# Side-chain swaps in a nanobody against a phage tail assembly protein

Target, phage tail assembly protein (possibly a single domain of it): MSSKTKTANDHVIERDGYAEVTLTRPRQVNGVETAVLRMREPTVEDMERFQDDKGSDAQREVRMIANLCEIPPDDLRKLPLRDYARLQSGVALFTT

Starting nanobody, numbered sequentially along the chain: EVQLVESGGGLVQAGGSLRLSCVASGITVRDAILAWYRQPPGNERDWVATIFMLITSYADSVKGRFTVSRDNAKNTLYLQMNSLEPEDTATYYCWDKLRSIWGQGTLVTVSS

Structure prediction before any mutation:
Amino acid sequence: MSSKTKTANDHVIERDGYAEVTLTRPRQVNGVETAVLRMREPTVEDMERFQDDKGSDAQREVRMIANLCEIPPDDLRKLPLRDYARLQSGVALFTT
Amino acid sequence: EVQLVESGGGLVQAGGSLRLSCVASGITVRDAILAWYRQPPGNERDWVATIFMLITSYADSVKGRFTVSRDNAKNTLYLQMNSLEPEDTATYYCWDKLRSIWGQGTLVTVSS
Repeated sequence: MSSKTKTANDHVIERDGYAEVTLTRPRQVNGVETAVLRMREPTVEDMERFQDDKGSDAQREVRMIANLCEIPPDDLRKLPLRDYARLQSGVALFTT
Repeated sequence: EVQLVESGGGLVQAGGSLRLSCVASGITVRDAILAWYRQPPGNERDWVATIFMLITSYADSVKGRFTVSRDNAKNTLYLQMNSLEPEDTATYYCWDKLRSIWGQGTLVTVSS
């Protein structure tokens, strides 16, 4: 269990196999007041599954991020755009 | 068979602009994790930009000057390069992360 330091902004910290994404303030997520979401690193199998998903690019992205963070998609849809952008930065940590 | 073919490179003066294209076959650009890399003469390949779904990322050296995009109908990845500097001189490659497939590259030379 080791932490790998990567170039990250103030809101995204890479850990071993996941990213910690800090929201702009605590939000109700999955029935719990939450300030930090854990986003697992996607596997190739995850990416194959996400590529098969249907809908608009935005809908597919929301479901992907919700899956990686293990939260309900509807809770993700309710987040302010600036919090969603932080989650996008979490994904970007793993795709670059 | 998956192929990536870059084009649009050439000679341009500092301060100028170029748009590179990467035409893909055998994959759907909309669903792919695609990146641009560049290899300056005598140096290693450096990451430039990545696009996946609605998420784009850029190396610090190109932020604000370069824009990665795609045209799903043409199955083509683009790199718009503005305010070019001599340090941007390199062979530019497109890359499919999941399949680890590179294009053959297109040379960009930026003169002072």

Nothing here was measured in an experiment; both the structures and the binding effects are computed predictions.

## CDR2 and CDR3 around target Met47

The first candidate was p.Phe52Val in CDR2, where the binder's phenylalanine lay against target Met47, Met64, Val91 and Thr95. Per the model, binding moved downward from the starting design, which stayed as the working design. Val52 reached only Thr95, and binder Leu54 stopped packing against target Glu61. Valine was probably too short to cover this largely hydrophobic patch.

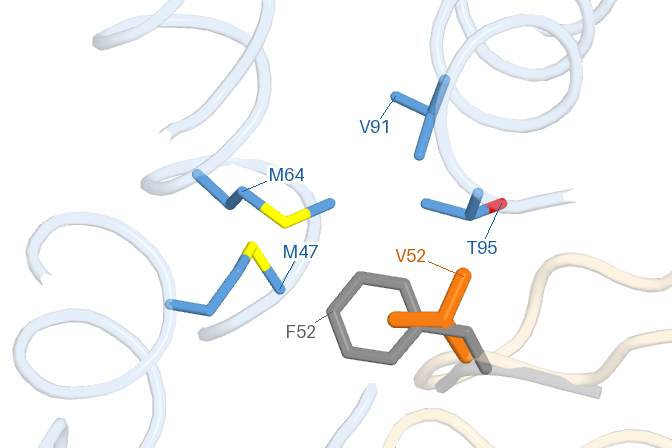
The p.Phe52Val swap beside target Met47, Met64, Val91 and Thr95, with the old side chain gray, the new one orange and target residues blue. Dashes in these pictures mark polar contacts in a single prediction; the text follows the consensus of the predictions, so the two can differ.

In CDR3, p.Leu98Val shortened a side chain resting on target Met47. The predicted verdict was no real change, and the swap was not kept. Valine still reached Met47, which may have sufficed, although binder Arg70 lost its salt bridge to target Asp57.

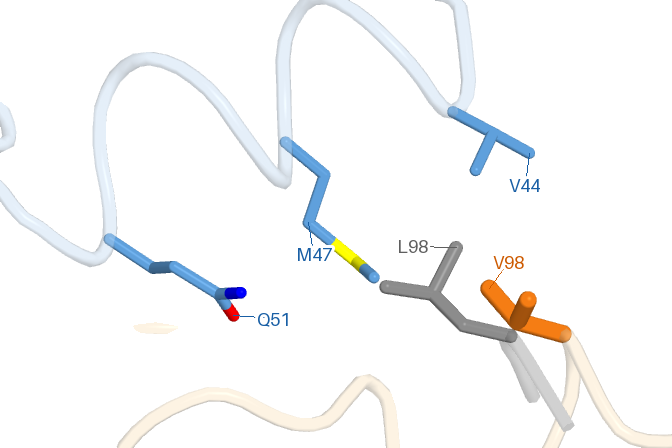
The p.Leu98Val swap with target Val44, Met47 and Gln51.

The p.Phe52Leu candidate removed the aromatic ring from target Met47, Met64, Val91 and Thr95. Expected binding was on par with the working design's, so Phe52 stayed. Leucine held both methionines, which valine had not, suggesting that they were the contacts that mattered. Binder Ile55 gained a backbone hydrogen bond to target Glu61, while binder Arg30 lost its salt bridge to target Asp57.

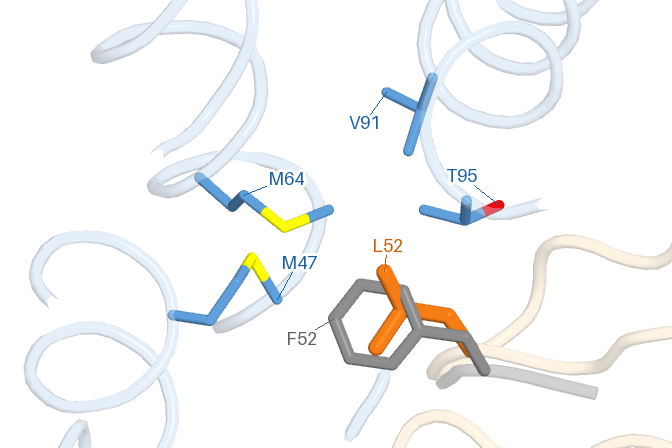
The p.Phe52Leu swap with target Met47, Met64, Val91 and Thr95.

## CDR1 and CDR2 along the target's helices

Next, p.Ala32His in CDR1 came with p.Leu54His in CDR2. Ala32 had no stable contact, whereas Leu54 leaned on target Asp57, Ala58 and Glu61. The computed call was a loss. His32 grazed target Gln51, and His54 kept only a backbone hydrogen bond to Glu61. Losing the leucine's packing may have outweighed new contacts from binder Phe52 and Met53 to target Phe50, but neither swap was tried alone.

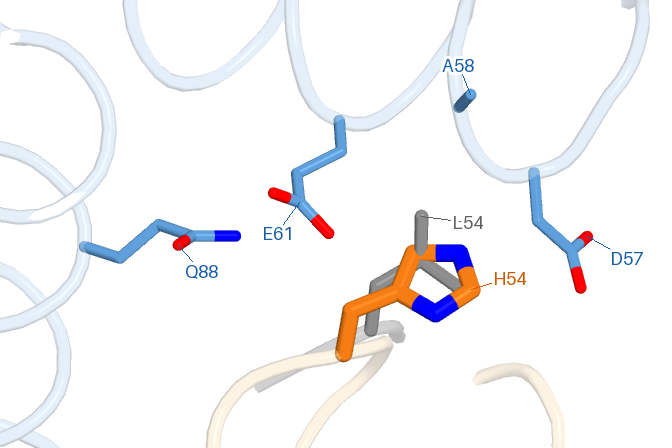
The p.Leu54His swap with target Asp57, Ala58, Glu61 and Gln88.

The p.Thr50Ser swap took a methyl group off a CDR2 residue that only brushed target Thr95 and Thr96. It came out ahead in the prediction and entered the working design. Ser50 settled against Thr95 and hydrogen-bonded to its backbone. Binder Trp95 now met target Thr96, and binder Lys97 bonded to the backbone of target Phe94 and Thr96. The smaller side chain plausibly let the end of the target chain sit closer.

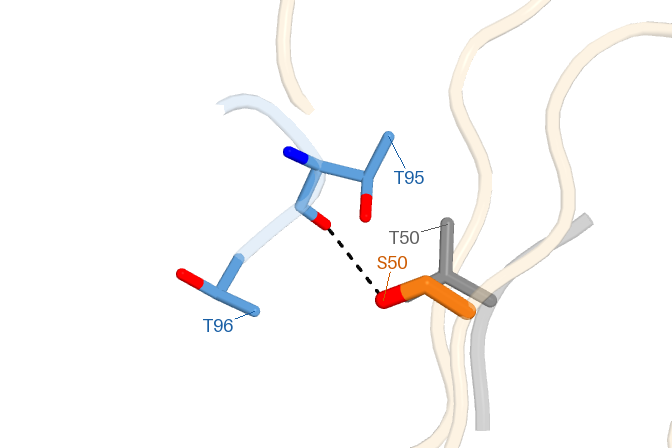
The p.Thr50Ser swap with target Thr95 and Thr96.

Another candidate paired p.Arg30Trp with p.Lys97Tyr. In CDR1, Arg30 bonded to the backbone of target Gly55 and formed a salt bridge with Asp57, close to the target's own Arg60. In CDR3, Lys97 held target Phe94 through Thr96. The binder was predicted to bind far more loosely. No reliable pose emerged to show new contacts, though bulky rings may have been poor substitutes for flexible, charged hydrogen-bond donors.

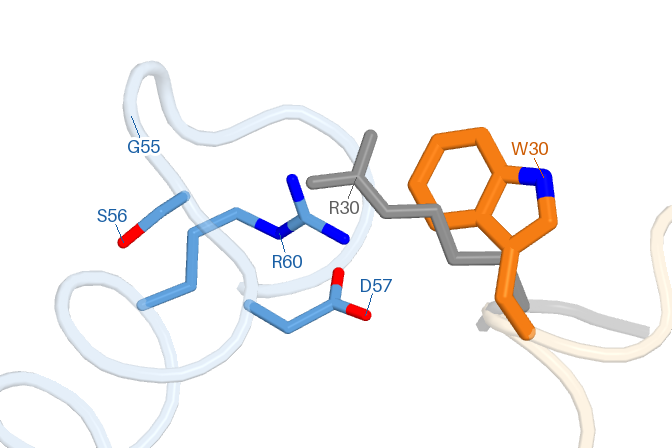
The p.Arg30Trp swap with target Gly55, Ser56, Asp57 and Arg60.

The pair p.Phe52Gln and p.Met53Asp changed the ring on the methionine patch and its neighbor, which lay against target Glu61 and Met64. Modelled binding moved sharply downward, and the binder could not be placed with confidence. Burying polar groups, or bringing an acid near Glu61, could have been responsible.

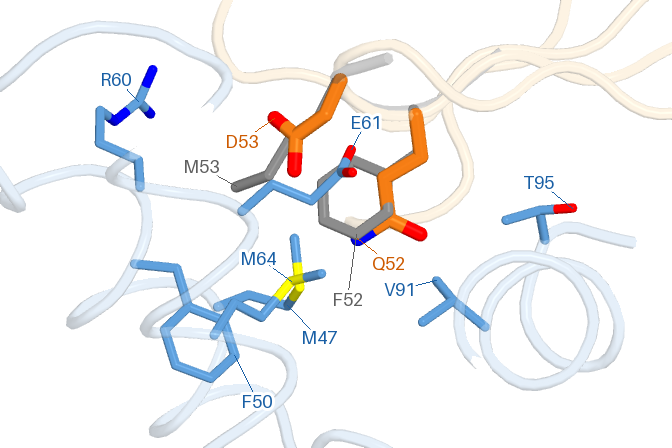
The p.Phe52Gln and p.Met53Asp swaps laid onto the earlier design's pose, with target residues including Met47, Glu61 and Met64.

## The hydrophobic patch and its charged rim

With p.Ile33Asn in CDR1 and p.Leu98Ile in CDR3, both old residues touched target Met47, and Ile33 also met target Thr95. The predicted verdict was severe impairment. Asn33 bonded to the Thr95 backbone but left Met47, which Ile98 hardly reached. Binder Ser50 lost its hold on Thr95, and binder Arg30 its bond to target Gly55. One new hydrogen bond apparently could not repay all that.

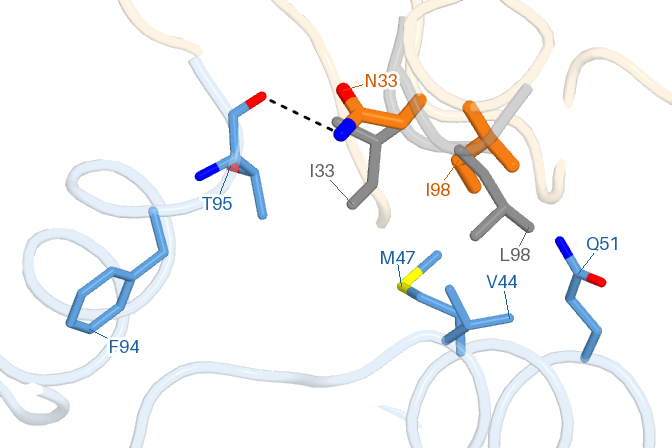
The p.Ile33Asn and p.Leu98Ile swaps with target Val44, Met47, Gln51, Phe94 and Thr95.

The p.Phe52Met and p.Leu98Phe candidate also altered two residues touching target Met47. Expected binding was much weaker than the working design's. Met52 kept the patch except for target Val91, Phe98 added target Val44, and binder Lys97 lost its bond to target Phe94. These modest shifts did not explain so large a drop.

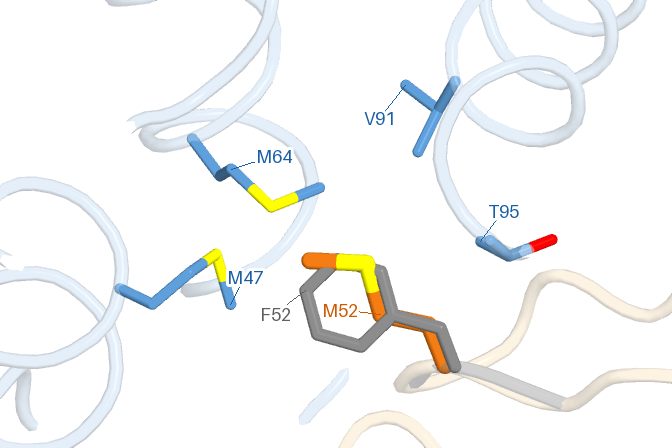
The p.Phe52Met swap with target Met47, Met64, Val91 and Thr95.

On its own, p.Arg30Ser cut back the side chain that reached target Gly55 and Asp57. The computed call was a loss. Serine, presumably too short to span the gap, made no lasting contact, and binder Lys97 again let go of target Phe94.

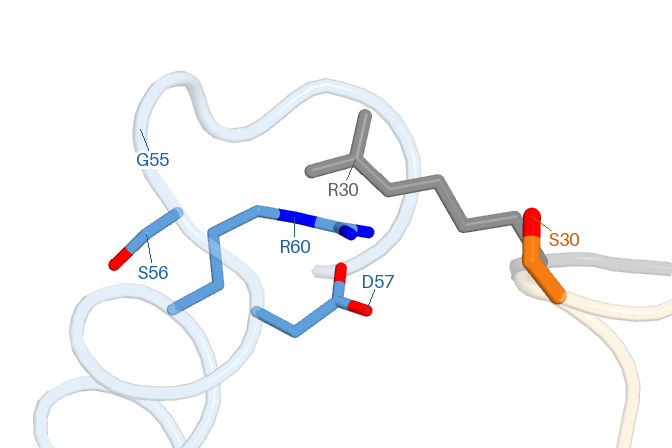
The p.Arg30Ser swap with target Gly55, Ser56, Asp57 and Arg60.

The p.Leu54Ile swap moved the branch point of a side chain lying on target Asp57, Ala58 and Glu61. It came out far behind in the prediction. Isoleucine kept Ala58 and Glu61 but lost Asp57 and the backbone hydrogen bond to Glu61. Branching next to the main chain may have disturbed the fit of CDR2.

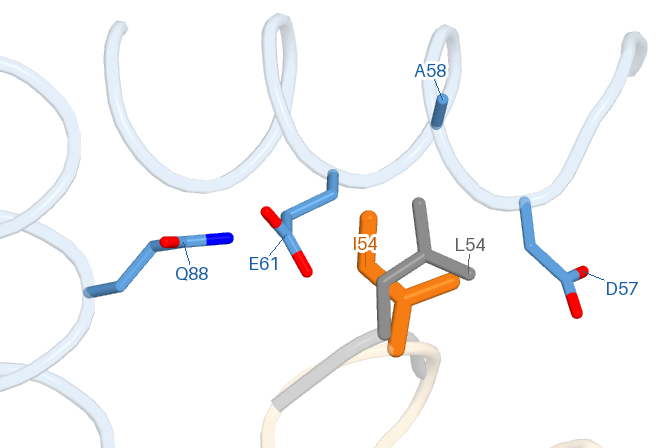
The p.Leu54Ile swap with target Asp57, Ala58, Glu61 and Gln88.

## The target's C-terminal end and the area around Asp57

In CDR2, p.Ser57Ala removed a hydroxyl from a residue that skimmed target Ala92 and Thr95. The binder was predicted to bind much as before, and serine stayed. Ala57 just reached Ala92, while binder Ser50 gained a hydrogen bond to Thr95. The lost hydroxyl seemed to have contributed little.

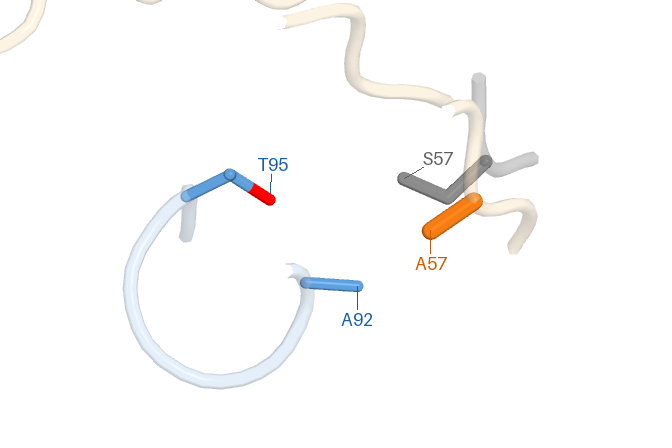
The p.Ser57Ala swap with target Ala92 and Thr95.

With p.Arg30Leu, a hydrocarbon replaced the group bonded to target Gly55 and Asp57. Per the model, binding fell steeply. Leu30 only grazed target Asp57 and Arg60, and binder Arg70 lost its salt bridge to Asp57. A branched, nonpolar side chain probably had little to offer this charged surface.

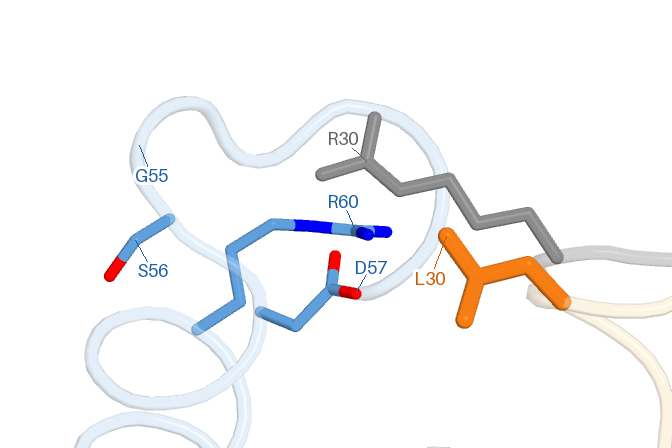
The p.Arg30Leu swap with target Gly55, Ser56, Asp57 and Arg60.

The p.Trp95Ser candidate removed the CDR3 ring that supported target Thr96. The predicted verdict was major impairment. Ser95 had no persistent contact, and binder Lys97 gained packing against Thr96 but lost its bond to target Phe94. The tryptophan likely provided a shelf for the end of the target chain.

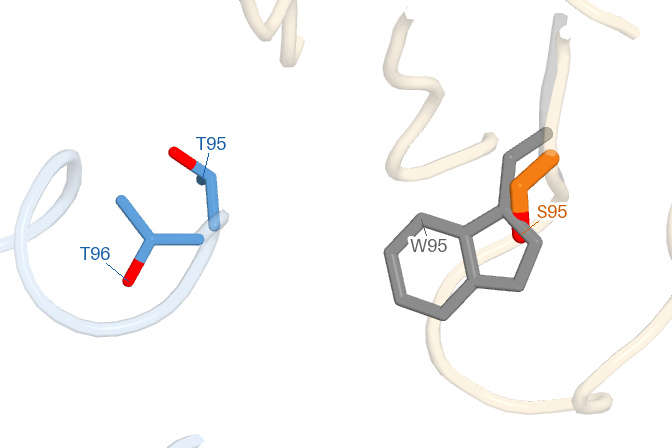
The p.Trp95Ser swap with target Thr95 and Thr96.

The p.Arg30Met swap put a long, neutral side chain where arginine had engaged target Gly55 and Asp57. Expected binding was weaker than the working design's. Methionine rested against Asp57, but the Gly55 bond was gone, as were the salt bridges from binder positions 30 and 70. Length apparently could not replace arginine's polar tip.

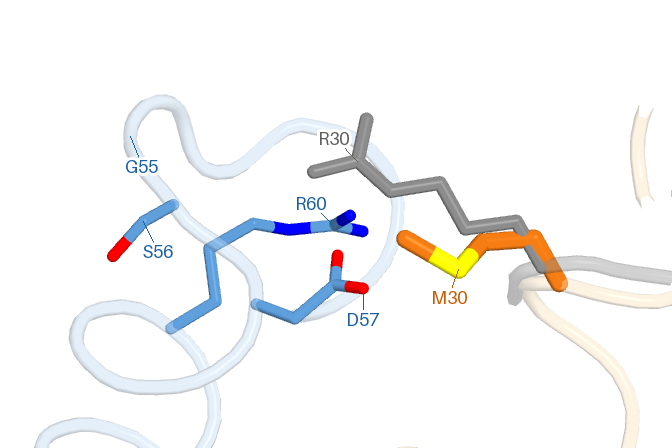
The p.Arg30Met swap with target Gly55, Ser56, Asp57 and Arg60.

## The loops facing target Val44, Met47 and Arg60

One candidate combined p.Asp31Gly with p.Phe52Leu. Asp31 in CDR1 formed a salt bridge with target Arg60, and Phe52 covered the methionine patch. The computed call was a gain, and both swaps joined the working design. Gly31 lightly touched target Met47, Gln51 and Arg60, Leu52 held target Met47, Met64 and Thr95, and binder Arg30 now lay against Arg60. Glycine may have let CDR1 settle differently. However, p.Phe52Leu had been tried alone only before Ser50 arrived, so the credit belonged to the pair.

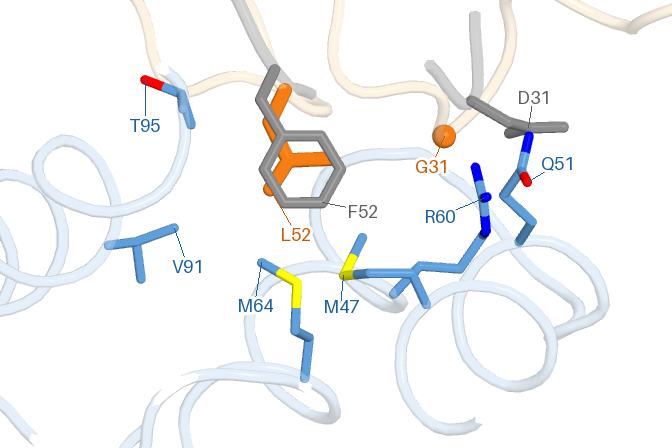
The p.Phe52Leu and p.Asp31Gly swaps with target Met47, Gln51, Arg60, Met64, Val91 and Thr95.

Then p.Leu98Val was tried in this background, where Leu98 rested on target Val44. It came out ahead in the prediction and was carried forward. Valine touched both Val44 and Met47 of the target, although binder Met53 lost contact with target Phe50. The same swap had been neutral earlier, so the intervening changes probably altered what fitted here.

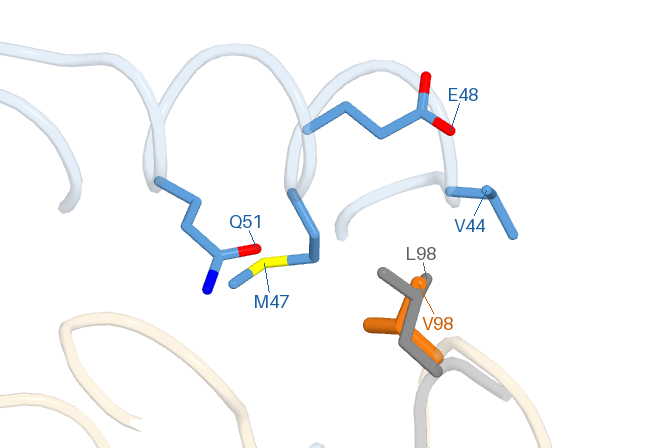
The p.Leu98Val swap with target Val44, Met47, Glu48 and Gln51.

## CDR2 around target Glu61

The pair p.Leu54Gln and p.Ser57Gly replaced a leucine lying on target Asp57 and Ala58 and a serine skimming target Ala92 and Thr95. The binder was predicted to bind more loosely. Gln54 kept Ala58 and the backbone bond to target Glu61 but lost Asp57, and Gly57 made no stable contact. Every replacement of Leu54 had shed Asp57, making that a plausible cause, though glycine's flexibility could also have contributed.

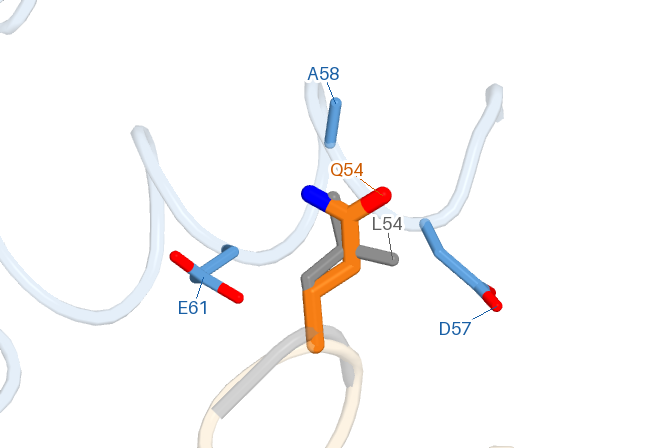
The p.Leu54Gln swap with target Asp57, Ala58 and Glu61.

The p.Ile55Tyr swap enlarged a residue nestled among target Glu61, Gln88, Val91 and Ala92, with a backbone hydrogen bond to Glu61. Modelled binding moved far downward. There was no trustworthy pose to inspect, but the ring may have been too large for this spot between helices.

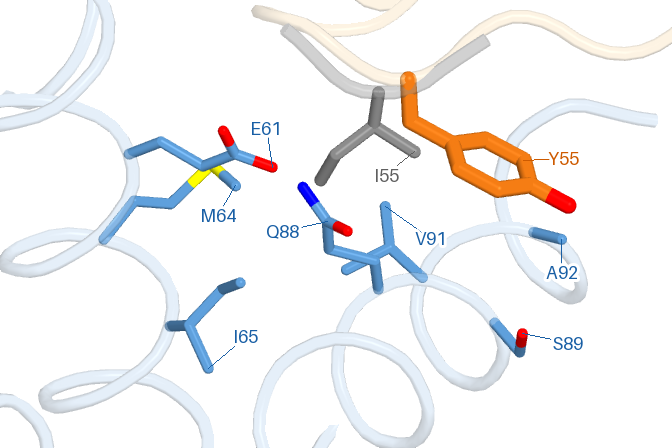
The p.Ile55Tyr swap with target residues including Glu61, Gln88, Val91 and Ala92.

## The interface as a whole

The best design carried p.Asp31Gly, p.Thr50Ser, p.Phe52Leu and p.Leu98Val. It was predicted to bind far better than the start, with a confidently modelled interface.

Its sequence: EVQLVESGGGLVQAGGSLRLSCVASGITVRGAILAWYRQPPGNERDWVASILMLITSYADSVKGRFTVSRDNAKNTLYLQMNSLEPEDTATYYCWDKVRSIWGQGTLVTVSS

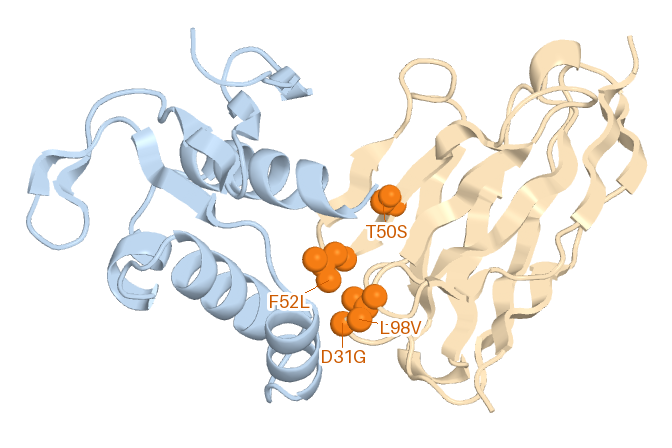
The whole final complex, with the target pale blue, the binder pale orange and side chains that differ from the start as orange spheres.

The predictions favored closely fitted hydrophobic side chains over target Val44, Met47 and Met64, supplied by binder Ile33, Leu52, Met53 and Val98, with Gly31 nearby. Around target Glu61, they favored binder Leu54 and Ile55, each combining packing with a backbone hydrogen bond. The target's C-terminal end was best met by a small hydroxyl at binder position 50, a broad ring at 95 and a flexible hydrogen-bond donor at 97.

Arginine beat every alternative tried at binder position 30. In the best design it hydrogen-bonded to target Gln51 and Asp53 and left the Asp57 salt bridge to binder Arg70, so its value probably lay in polar reach more than in one charge pair.

The predictions argued against uncharged residues at binder position 30, valine at 52, isoleucine at 54, tyrosine at 55 and serine at 95. On the weaker evidence of paired swaps, they also discouraged polar side chains facing the target's methionines.